The binder covers a patch on the halobacterial output domain-containing protein from Halobacteria where a β-strand and the loop leading into it lie beside a helical stretch. Several valines, a leucine and a phenylalanine make much of this surface hydrophobic, with lysines and acidic residues among them.

Target sequence: MSQIQTVETESRSVSQAVIDAVAAVEGTPPTELTPPLYDVVDPEALENVFAGKASLGKVVFNYNSYEVSVEADGHVAVEDHAR

Starting nanobody (VHH): QVQLVESGGGLVQAGGSLRLSCAASGRLPSIPPMGWYRQAPGKQRELVAAITSNGIMLYGDFVKGRFTISRGNAKNTVYLQMNSLSVEDTAVYYCAASARASGYVSALNEENMDYWGQGTQVTVSS

The predicted pose of the binder on its target:
Amino acid sequence: MSQIQTVETESRSVSQAVIDAVAAVEGTPPTELTPPLYDVVDPEALENVFAGKASLGKVVFNYNSYEVSVEADGHVAVEDHAR
Amino acid sequence: QVQLVESGGGLVQAGGSLRLSCAASGRLPSIPPMGWYRQAPGKQRELVAAITSNGIMLYGDFVKGRFTISRGNAKNTVYLQMNSLSVEDTAVYYCAASARASGYVSALNEENMDYWGQGTQVTVSS
């Protein structure tokens, strides 16, 4: 079924938390994750969307076969959508 | 030249569900960024959910997993599935679309939405 990995941003950037979470589900080192995050989503826009004080709660996007969600409270979840 | 038509609003009891639809027509990209905003009396219009040309989705903080945006088979159509509705969800819900295809999250900002529907009323009774 679906696998879920949750990572908190804490002291790292949103982009790094996403990379770490996806790499963990994929079973690869973060430095070897492909494609790079830049090809999937604008990491600067992702960082700024929460800092803009909009009442934004969550961003969801696809990375390879995974669905990634990033919450304003710093949680990153990765769900593997088989098939 | 561009028309957005919302449907699916109405009266629903708290805890209930509604599904809003928005169909865009006219001179738009084949997969336009689109979204849903809402405005209750005396409040500012606020983002409910929006989706980019490449499927990046944003949700407002009040949504808390209750609402889901999706794009239809006709890529100029979006839906908003609203579950677990409460009285605080009572508002006019507006569909919006950008004139330019974009995968950037910033294209979903309210100021970058070029076209707006007339809105559909959602009323949640206790």

Numbering is sequential along each chain and follows no antibody scheme. At the start, the binder's CDR2 pairs with the target strand through backbone hydrogen bonds, Met57 to target Val60 and Tyr59 to target Gly57 and Lys58. Framework Asp61 continues the pairing to target Ser55. Binder Ile56 rests against target Val41 and Phe61, and Leu58 against target Leu56 and Val59. In CDR3, Tyr104 meets target Asp42 and Val105 meets target Val49.

All structures and effects described here are computed, and none has been confirmed by experiment. Each mutant carries a substitution in the binder and is compared with the reference, the best design up to that point.

## Tyr59Met

Tyr59Met is predicted to be severely damaging. Besides its backbone bonds, the tyrosine lies against target Lys58 and Val60. The mutant cannot be placed reliably on the target, so there are no new contacts to compare.

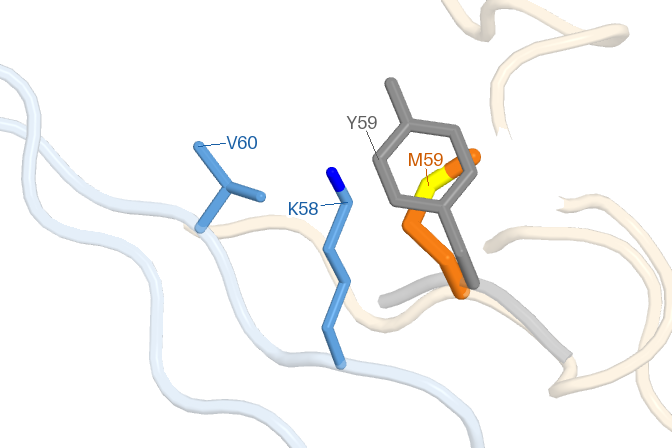
Tyr59Met, with the old side chain in gray, the new one in orange, and target Lys58 and Val60 in blue. Only one of the repeated predictions is pictured each time, with dashes for its possible hydrogen bonds; some don't hold up in repeat predictions, and the text doesn't count them.

## Ser106Tyr

Ser106Tyr, in CDR3, is expected to help, and this mutant becomes the reference. Neither the serine nor the tyrosine holds a consistent contact with the target, so the contacts leave the gain unexplained.

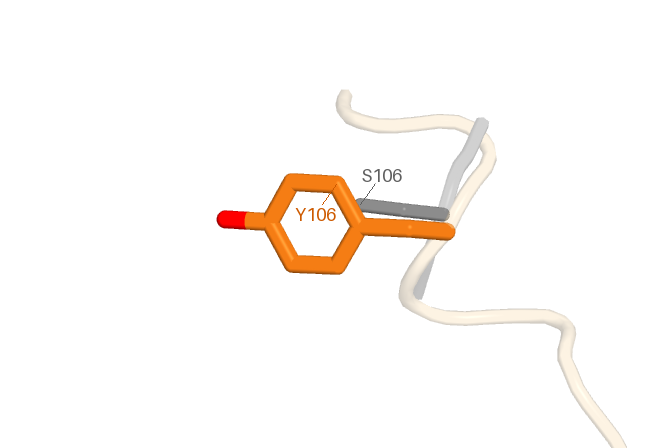
Ser106Tyr, with no target residue near enough to be drawn.

## Tyr59Met with Tyr106 present

On the new reference, Tyr59Met is again expected to hurt badly. This time the mutant can be placed: methionine keeps the backbone bonds and the contact with target Lys58, but loses target Val60. The broad aromatic ring probably spans these strand side chains in a way a slender chain cannot.

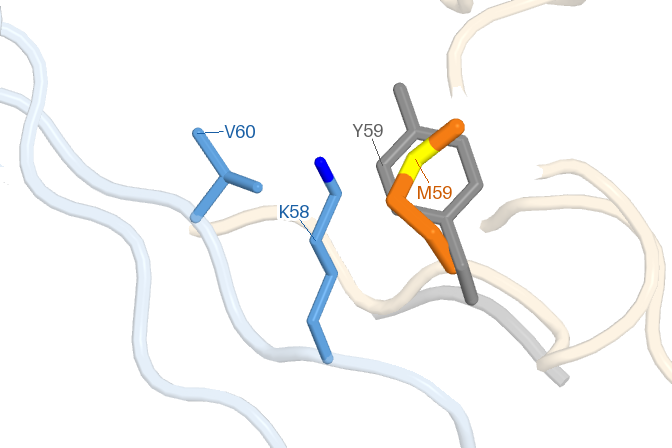
Tyr59Met in the Tyr106 background, beside target Lys58 and Val60.

## Tyr59Leu

Tyr59Leu is also predicted to be highly damaging. Like methionine, leucine preserves the backbone pairing and leans on target Lys58 while giving up target Val60. Hydrophobic character alone appears insufficient here.

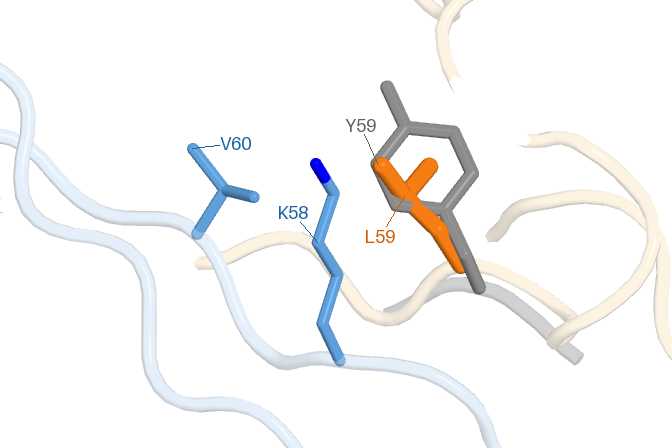
Tyr59Leu next to target Lys58 and Val60.

## Asn54Val

Asn54Val, in CDR2, is expected to hurt a great deal. The asparagine only grazes target Val40 and the valine makes no lasting contact, while binder Asn109 gains a hydrogen bond to target Lys53. These changes do not account for the loss. Possibly a β-branched residue fits the CDR2 turn poorly.

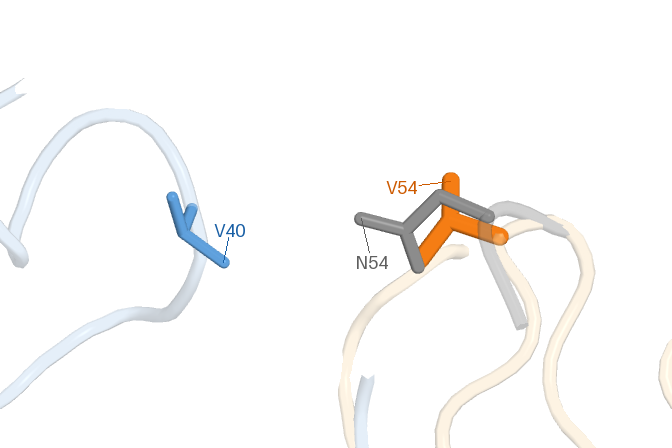
Asn54Val near target Val40.

## Tyr59Glu

The prediction for Tyr59Glu is that it is damaging, though less so than methionine or leucine. Glutamate retains the backbone bonds and the packing against target Lys58, and adds a salt bridge to that lysine. The charge pair may partly offset the contact with target Val60, which is lost again.

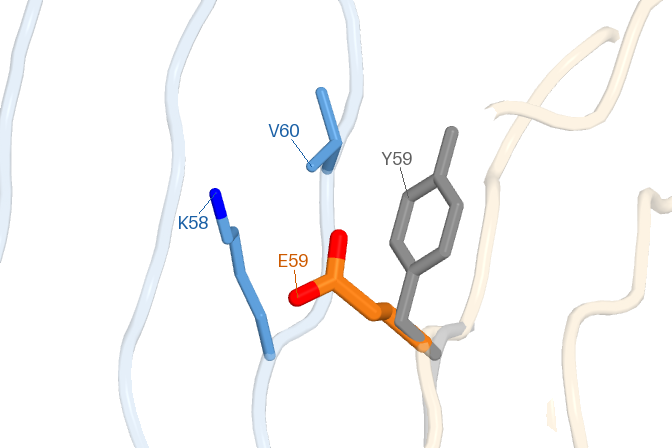
Tyr59Glu with target Lys58 and Val60.

## Met57Trp

Met57Trp is predicted to be very damaging. The methionine bonds to target Val60 through its backbone and also lies against it, whereas the mutant has no dependable modelled position on the target. A rigid indole may be too bulky beside the paired strands.

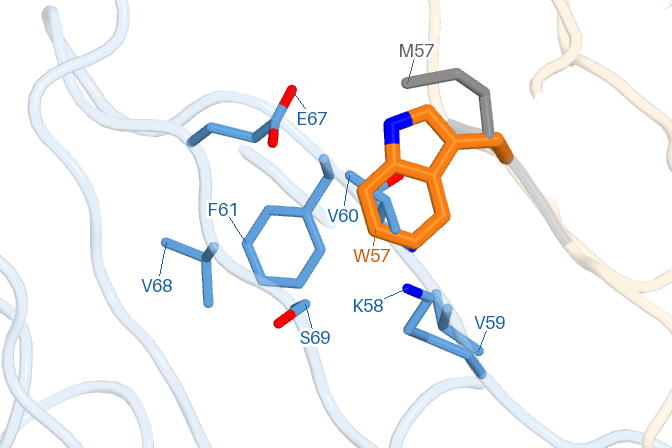
Met57Trp laid onto the reference's pose, with target Lys58 to Phe61 and Glu67 to Ser69.

## Met57Leu

Met57Leu is expected to hurt. Leucine keeps both the backbone bond and the packing with target Val60, but neighbouring binder Ile56 loses touch with target Val41. The branched side chain may shift this part of CDR2.

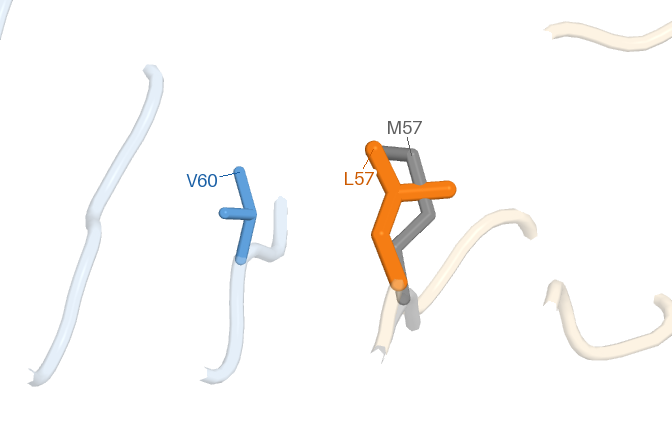
Met57Leu beside target Val60.

## Met57Thr

With Met57Thr, the predicted effect is strongly damaging. No trustworthy complex emerges, so the fate of the contacts with target Val60 is unknown. Threonine is small and generally suits strands, which suggests that excess bulk is not the only difficulty at this position.

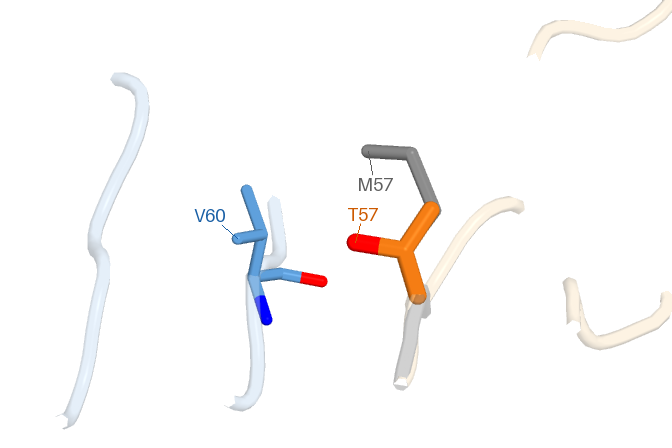
Met57Thr laid onto the reference's pose, next to target Val60.

## Gly55Ile

Gly55Ile is predicted to be tolerated, with no real gain, and is not carried forward. The CDR2 glycine brushes target Val60, and isoleucine extends this faint contact to target Phe61 and Asn62. There seems to be room for a side chain here but little for it to grip.

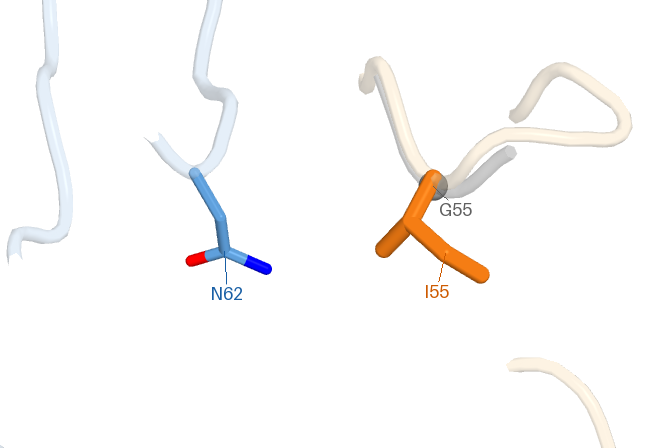
Gly55Ile near target Asn62.

## Tyr104Ser

Tyr104Ser is predicted to be advantageous and joins Ser106Tyr in the reference. The tyrosine sits against target Asp42, while the serine has no regular partner on the target. Covering a carboxylate with an aromatic ring may cost more than it returns, or the smaller residue may let CDR3 settle better.

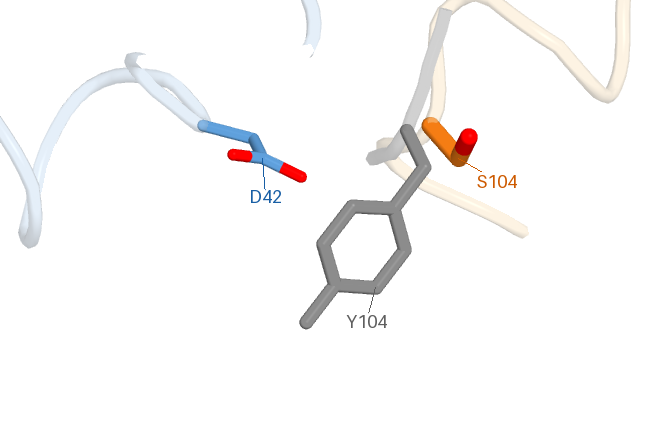
Tyr104Ser beside target Asp42.

## Leu58Trp

Leu58Trp is expected to hurt severely. Leucine nestles against target Leu56 and Val59. Tryptophan keeps Val59, reaches target Val49 and hydrogen-bonds to the backbone of Leu56, while binder Tyr106 picks up a hydrogen bond and packing with target Asn48.

However, binder Tyr59 loses its backbone bond to target Gly57 and its packing against target Lys58, and binder Asp61 loses its backbone bond to target Ser55. The large ring probably pries open this end of the strand pairing.

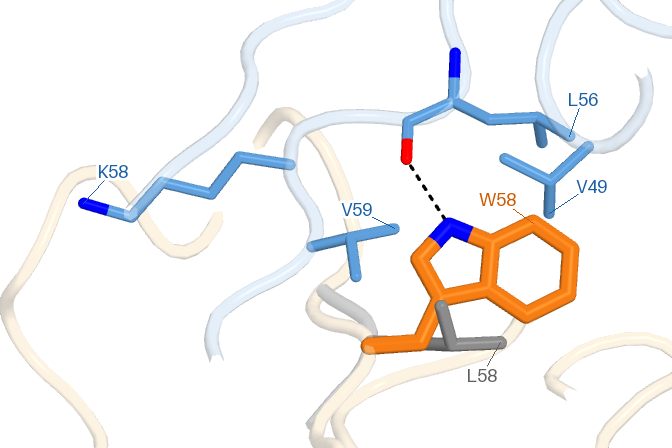
Leu58Trp among target Val49, Leu56, Lys58 and Val59.

## Met57Tyr

Met57Tyr is predicted to be damaging. Tyrosine makes the same backbone bond and packing with target Val60 as methionine, so the contacts offer no explanation. The result is consistent with a position that disfavors rings and branches.

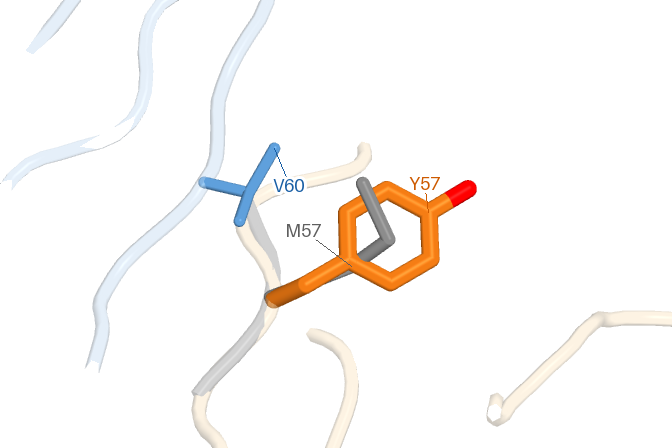
Met57Tyr next to target Val60.

## Glu111Trp

In CDR3, Glu111Trp is expected to hurt. Neither residue engages the target consistently, leaving the cause unclear. Losing a negative charge near target Lys53 or exposing a large hydrophobic ring could contribute.

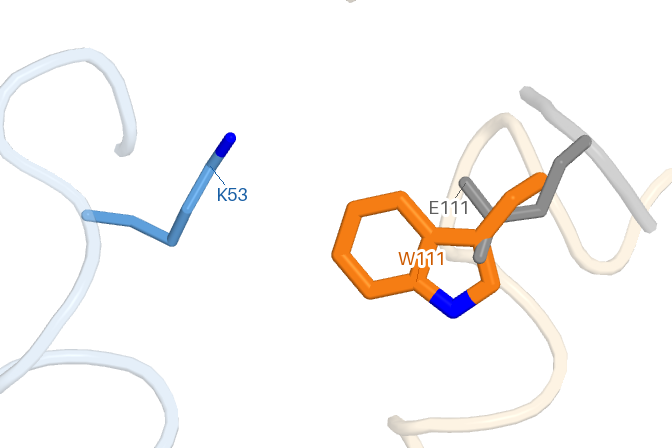
Glu111Trp near target Lys53.

## Met57Lys

Met57Lys is expected neither to help nor to hurt, and the reference keeps methionine. Lysine holds the backbone bond to target Val60 but no longer lies against that residue. Since leucine and tyrosine keep this packing and still fare worse, a long, flexible, unbranched side chain seems to matter more than the packing itself.

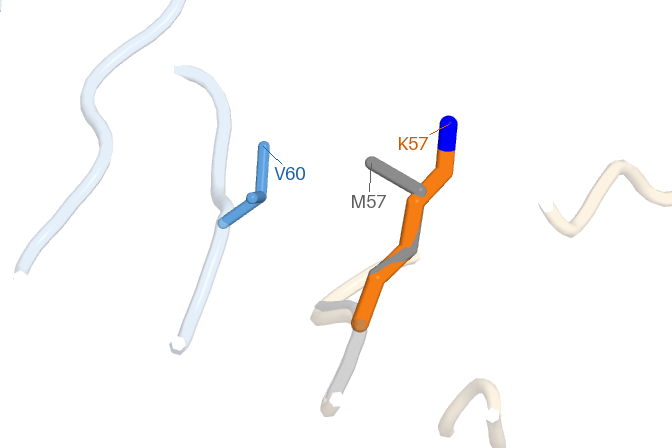
Met57Lys beside target Val60.

## Asn109Leu

Asn109Leu is predicted to be advantageous and is taken into the reference. Where the CDR3 asparagine only skims target Lys53, leucine settles against it, presumably along the lysine's hydrocarbon stem. Binder Tyr106 also gains a hydrogen bond to target Glu44 and contact with target Val49, although binder Leu58 loses target Val59. Closer seating of CDR3 on the helix and loop may explain the net benefit.

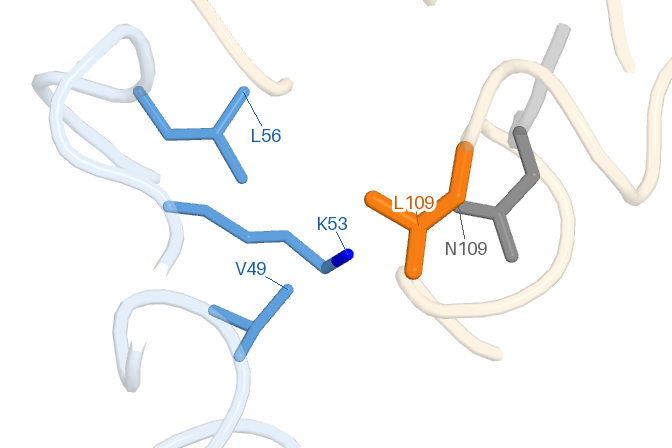
Asn109Leu with target Val49, Lys53 and Leu56.

## The resulting design

The best design overall combines Tyr104Ser/Ser106Tyr/Asn109Leu. It is predicted to be far better than the start, and its interface is modelled with confidence.

Final sequence: QVQLVESGGGLVQAGGSLRLSCAASGRLPSIPPMGWYRQAPGKQRELVAAITSNGIMLYGDFVKGRFTISRGNAKNTVYLQMNSLSVEDTAVYYCAASARASGSVYALLEENMDYWGQGTQVTVSS

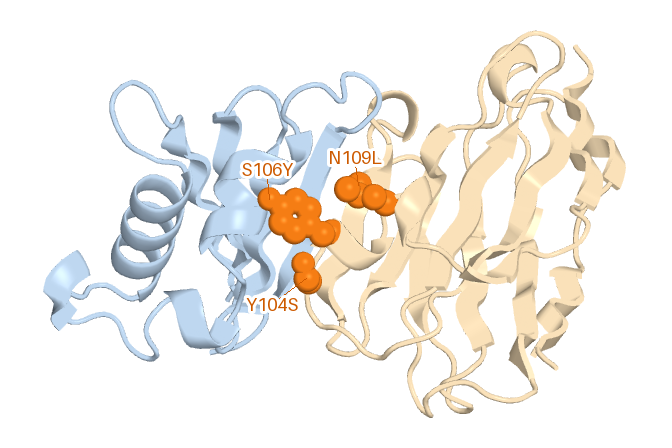
The whole final complex, with the target in pale blue, the binder in pale orange and the Tyr104Ser/Ser106Tyr/Asn109Leu side chains as orange spheres.

The predictions favor a binder that keeps its backbone paired with the target's strand and adjoining loop through positions 57, 59 and 61. Position 59 does best with tyrosine, which covers target Lys58 and Val60 together, and position 57 with a flexible, unbranched chain such as methionine or lysine. Aliphatic side chains flank the pairing, with binder Ile56 on target Val41 and Phe61, and binder Leu58 and framework Leu47 on target Leu56.

In CDR3, they favor a small serine at 104 and leucine at 109, against target Lys53. In that setting, binder Val105 meets target Ala45, Val49 and Val59, binder Tyr106 lies along the helix and hydrogen-bonds to target Glu44, and binder Glu111 forms a salt bridge with target Lys53.

They argue against rings or branched side chains at binder position 57, methionine, leucine or glutamate at 59, valine at 54, and tryptophan at 58 or 111. Added side-chain contacts are not expected to pay when they come at the expense of the backbone pairing.